# A minibinder against an actinomycete low-complexity protein

A lone arginine stands out in the binding site of this low-complexity protein from Actinomycetes. It is the only basic residue on a surface of loops otherwise lined with small, aliphatic and acidic side chains.

Target sequence: MHVLAERPPAGDELVLDLSRTDLRGLTPGTGRSEFADADFRESDLSGADLSHANLAGADLDGAVLRTTDLSDASLLAAGLAGAVLSDALLTAANLTSADLESARLGGADLSGTYLNSTVLEKAVLQDANLTGAYLRSADLEDADLSGARLNSAELTLADLTGADLTGADLTGADLTGAILTDARLEGAKLDGVRGLSPSQR

Starting binder, 81 residues: QRLRVGGDFILRTINPMPPISVVITARTPEDARKLAEYIRENGWGVKSISASGRDIRAVLYDQDAFDYTIMLIKKWRRLNR

The predicted pose of the binder on its target:
């Protein structure tokens, strides 16, 4: 399916409404996709190519984005609560200040992704690749990070209260100032980690 | 830069150079007042914040404070639906 990716007219009270739409395999017909503030709630974007798209402020709550290519996309302040992003490609995407509460990100590639001040409360990130991700001040309360690769991730000031880091690879990660109350670290790789006390190792 | 946050709020950056000044426009004056109070109580790096009508005017010390404030708007929206 091909959808013309146009921004709302000047005046900006109107949004592009693609909610509850089957957009599987979407490939926008321009060299740059403009979906700022678009409504994708509960749409199916599985397998879409949204690489480099402007999705800033878009509402993707409950959307299905399995295997979707979001590499280098801007999702600045986007809503993605409850979205399904299993195996999605998010490398170098900008998710700063986005809301991914309870999103399902199992197996997603989030390497080098900008996630500063992102809401990831109760998100499922099992086996996700977060190598080199920027998670400063992210809210990861009760997130499932079991088996995740967090090699060299920047987790300064992140809230990991109650997070499951069982078996995660935190080699070289920076946890300075992070909150780890009730976090589970059994089996985690901690070589070169910064910001953990000796008792937390 | 104009940014829709949480569906109900539009954020406009007035001065992007620190200290960053923004206007956040809510749907109602009551929401503007309540959100401004929430940011005042839970915020980080907020130099000043006030609500007048539907608009919240905030001055934020740096980019980290700006990003955190947007996160708070998202959390407030979720808590108040």

The structures and outcomes below were computed, not measured, and remain plausible but untested.

The starting binder met the target with its first strand and second helix, whose D64 paired with that arginine, R136. Each variant was made from the running best and compared with it.

## The far end of the second helix

The first variant was K75→N. Binder K75 had rested against target V119 and formed a salt bridge with D139. The variant was predicted to bind more weakly and was dropped. The model could not place it with confidence, so its contacts are unknown, but a short, neutral asparagine would probably forfeit both the charge pairing and the reach across V119.

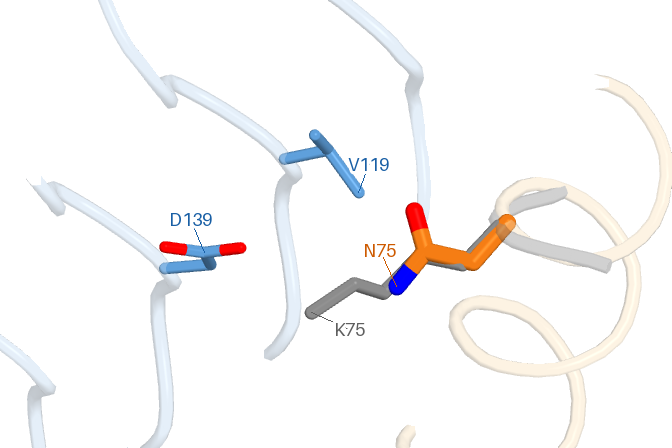
K75→N, overlaid on the earlier design's pose near target V119 and D139, with the old side chain gray, the new one orange and target residues blue. Here and below, any dashes link polar atoms that lie close in one sampled model; the description keeps to bonds found in a majority of the models.

Next door, K74→R replaced a lysine that hydrogen-bonded to the backbone of target A77 and lay against A77 and D99. Predicted binding hardly changed, and lysine stayed. Arginine preserved those contacts and also touched A98, suggesting that the two long, positive side chains did much the same job.

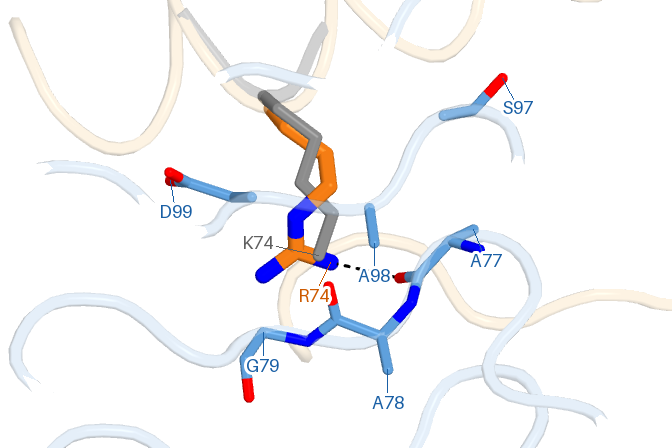
K74→R beside target A77, G79, A98 and D99.

## The loop at binder position 44

W44→R altered a loop tryptophan that had no consistent contact with the target. This variant outperformed the starting design in silico and became the running best. The arginine hydrogen-bonded to target S137 and the backbone of L157. Its flexible chain, tipped with hydrogen-bond donors, apparently reached partners that the rigid ring had not.

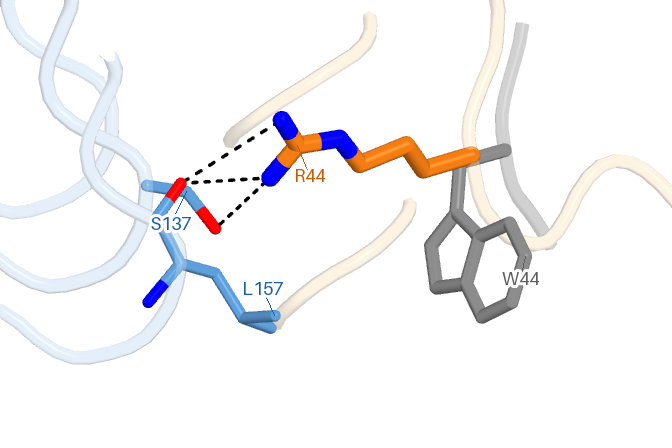
W44→R with target S137 and L157.

R44→Y then put tyrosine in place of the arginine bonded to S137 and L157. Predicted binding was far worse, so R44 was retained. Tyrosine made no lasting target contact, and binder K74 also stopped packing against target A77. Neither aromatic residue engaged the target from here, which suggests that reach and hydrogen bonding mattered more than bulk.

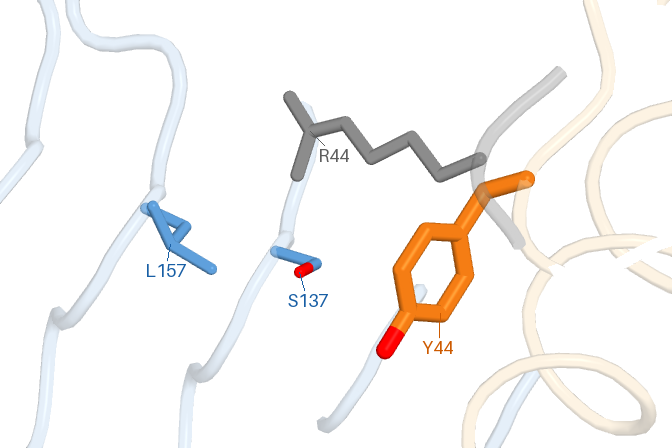
R44→Y with target S137 and L157.

## The face of the second helix

K74→E reversed the charge of a lysine that, in the running best, bonded to the backbone of target A77 and touched A77, A98 and D99. The variant underperformed in silico and was set aside. Glutamate kept only the packing on A77, and a new salt bridge between binder R77 and target D61 did not compensate. A carboxylate cannot donate a hydrogen bond to a backbone carbonyl, and it was probably repelled by D99.

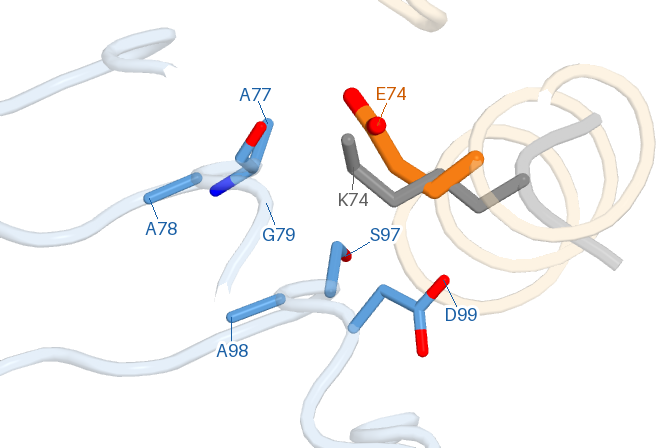
K74→E beside target A77, A98 and D99.

One turn earlier, M71→F changed the methionine lying on target S117 and V119. The model predicted much weaker binding, and methionine was kept. No reliable pose emerged for the variant. One plausible reading is that a slender, flexible chain fitted between the helix and these loops where a rigid ring could not.

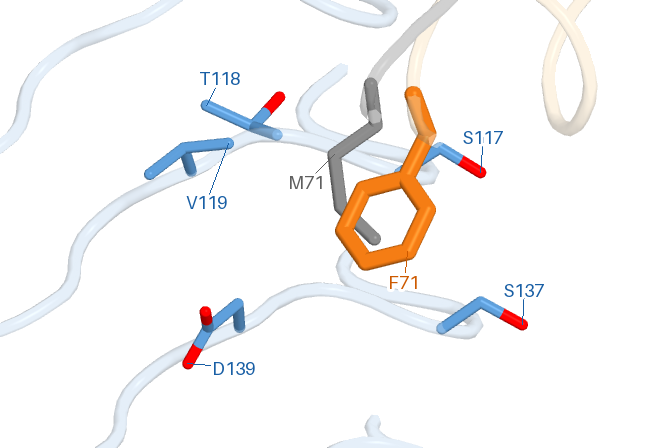
M71→F near target S117, T118 and V119.

## The first strand and the loop at binder position 27

On the first strand, R4→K replaced an arginine that formed a salt bridge with target E13, hydrogen-bonded to its backbone and leaned on D37. The two designs performed about equally in silico, and R4 stayed. Lysine retained only the D37 contact, so the links to E13 may have contributed little, perhaps because they were exposed to water.

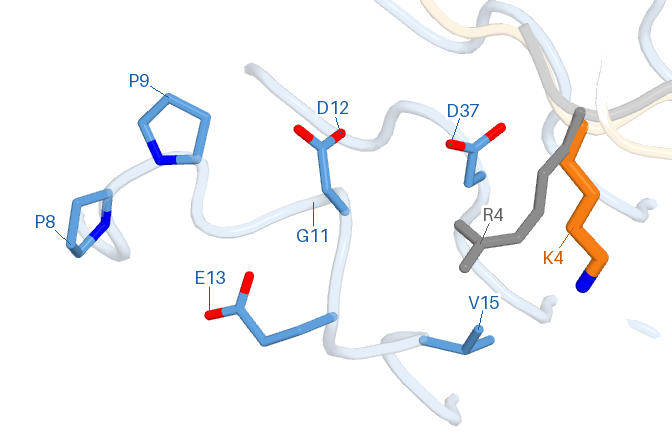
R4→K near target E13, V15 and D37.

R27→L swapped a charged loop residue, which had no persistent target contact, for a hydrophobic one. Predicted binding was essentially unchanged, and the mutation was not kept. Leucine did not engage the target either, apparently finding nothing to bury itself against.

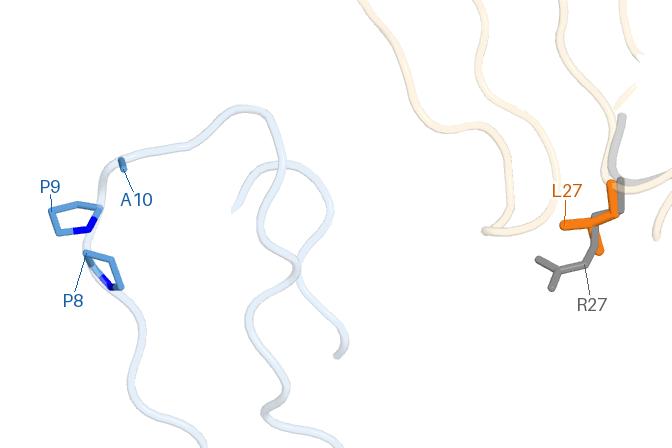
R27→L with target P8, P9 and A10.

R27→K exchanged the same unengaged arginine for another basic residue. This too came out level with the running best in silico and was not adopted. Lysine likewise made no regular contact, so the shape of the charged group seemed immaterial.

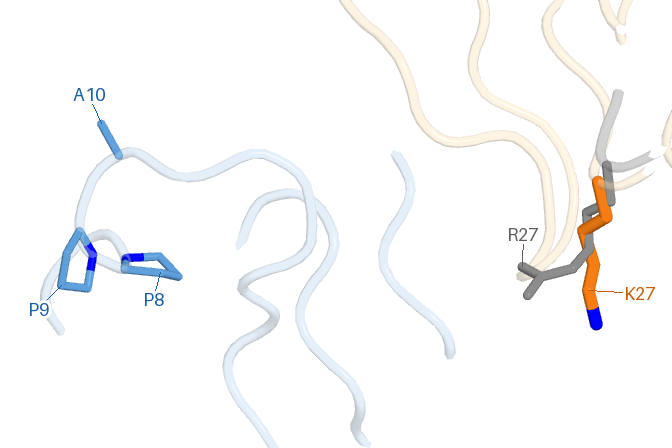
R27→K with target P8, P9 and A10.

## Binder position 67 and the periphery

Back on the second helix, D67→N modified an aspartate that packed against target T96 and made a backbone-mediated hydrogen bond with S97. The variant was predicted to bind more tightly and became the running best, carrying W44→R with it. Asparagine made the same contacts, so these do not explain the gain. Removing a negative charge may have helped against an acidic surface, or lowered the cost of shielding this side chain from water.

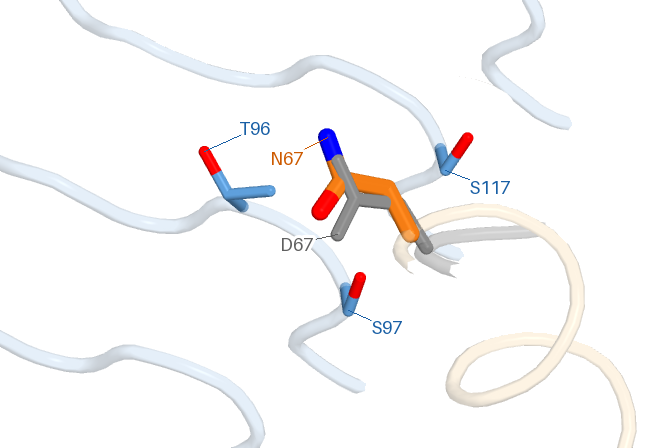
D67→N beside target T96, S97 and S117.

R27→E reversed the charge of the loop arginine, which still had no stable partner on the target. The prediction barely moved, and R27 remained. Glutamate was equally detached. With basic, acidic and hydrophobic residues all behaving alike, this position probably lay outside the working interface.

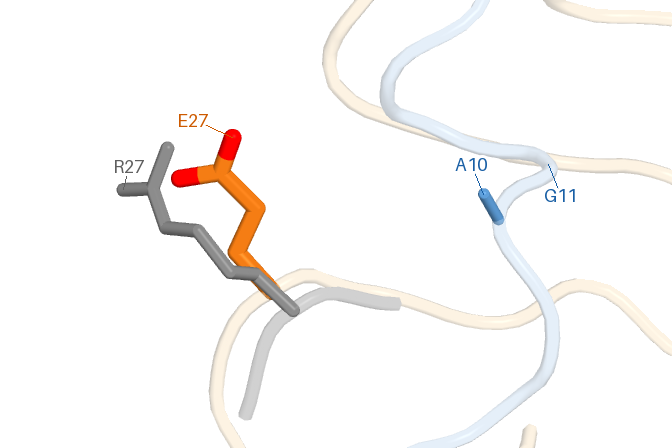
R27→E with target A10 and G11.

Nearby on the third strand, T25→E replaced a threonine with no regular target contact. The variant was predicted to bind about as well as the running best and was not carried forward. Glutamate found no partner. Binder R78 regained a salt bridge to target E121 seen in the starting design, without evident benefit.

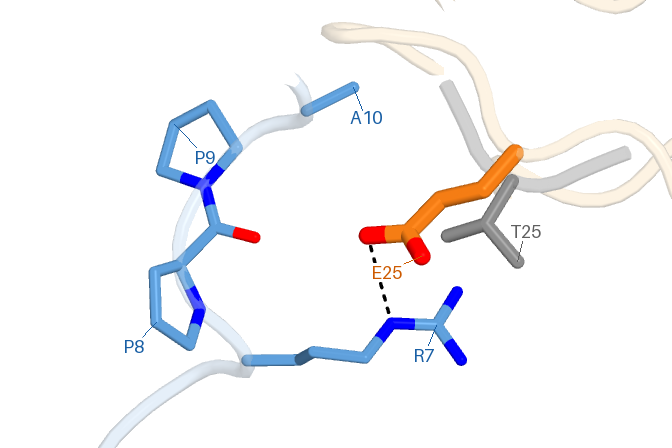
T25→E with target R7, P8, P9 and A10.

D8→W placed a large aromatic residue on the binder's second strand, where the aspartate had stayed clear of the target. It was predicted to bind worse and was discarded. Tryptophan also stayed clear, while the bridge from binder R78 to target E121 appeared again. The contacts do not account for the decline, though the ring might have disturbed the binder's own structure.

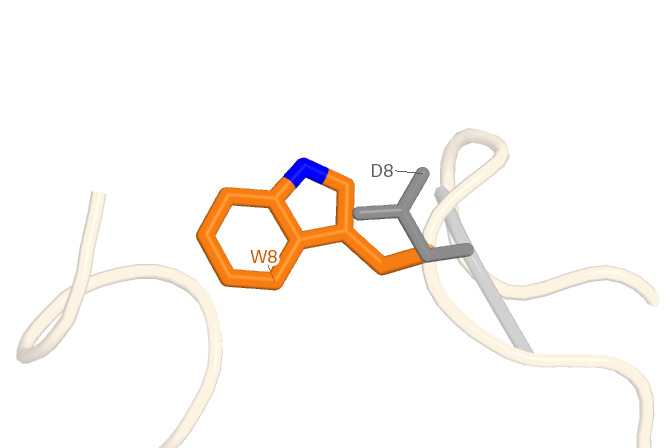
D8→W, with no target residue close enough to be drawn.

## Binder position 74 and the patch around target A77

K74→F exchanged the lysine, with its hydrogen bond to the backbone of target A77 and its packing on A77 and D99, for an aromatic residue. The variant was predicted to bind far more tightly and took over as the running best. Phenylalanine gave up the hydrogen bond but lay across target A77, G79, A98 and D99, while binder L3 lost contact with A77. Alanine and glycine leave a shallow, fairly nonpolar surface, and covering it with a flat ring was probably worth more than the lost bond.

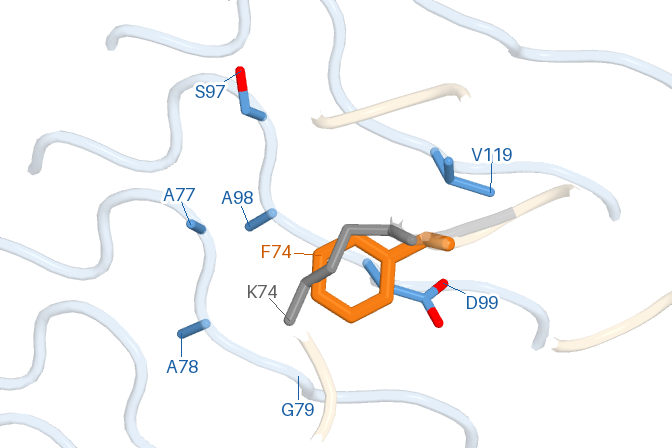
K74→F beside target A77, G79, A98 and D99.

F74→R put a long, basic side chain in place of the ring resting on A77, G79, A98 and D99. It underperformed by a wide margin in silico, so F74 was kept. Arginine bonded to the backbone of target A77 and touched A77, A78 and D99, but not G79 or A98. Elsewhere, binder D64 gained packing against target R136, and binder R4 lost a backbone hydrogen bond with D37. The result fitted the earlier tie between arginine and lysine: a positive charge seemed to serve better here than a negative one, but much less well than a nonpolar ring.

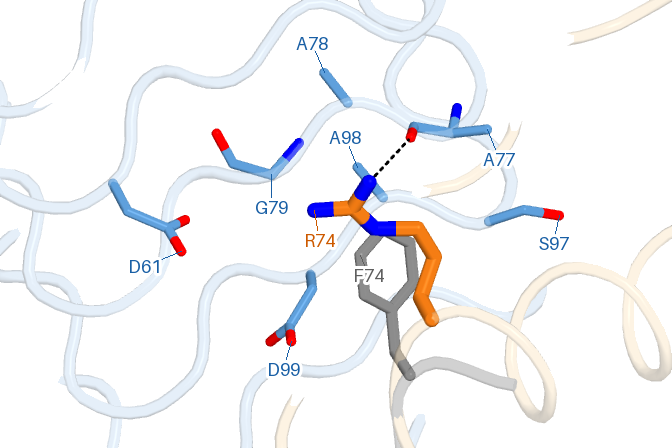
F74→R beside target A77, A78, G79, A98 and D99.

## The whole interface

The best design overall carried W44→R/D67→N/K74→F. It was predicted to bind far better than the starting design, and its interface was modelled with confidence.

Final sequence: QRLRVGGDFILRTINPMPPISVVITARTPEDARKLAEYIRENGRGVKSISASGRDIRAVLYDQDAFNYTIMLIFKWRRLNR

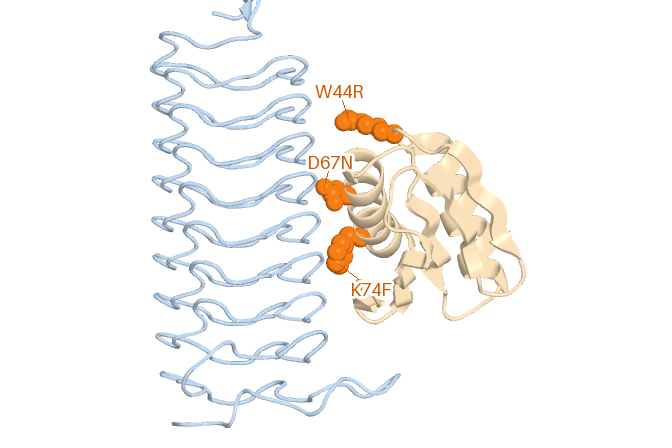
The final complex, with the target pale blue, the binder pale orange and the side chains that differ from the start as orange spheres.

The predictions favored an interface carried by the second helix, with a flat aromatic residue at binder position 74 over target A77, G79 and A98. They preferred flexible methionine at 71 against S117 and V119, neutral asparagine at 67 beside T96 and S97, and a long, basic residue at 75 reaching D139. From the loop, arginine at 44 was favored, hydrogen-bonding to target S137.

Binder L3, Y68 and I70 supplied further packing, and salt bridges joined binder R2 to target D12 and E13, D64 to R136, and R78 to D99 and E101, but these positions were never varied. Position 4 tolerated lysine, and the mutations tried at 25 and 27 made little difference. The predictions argued against aromatic rings at 8, 44 and 71, a short neutral residue at 75, and charged residues at 74, especially an acidic one.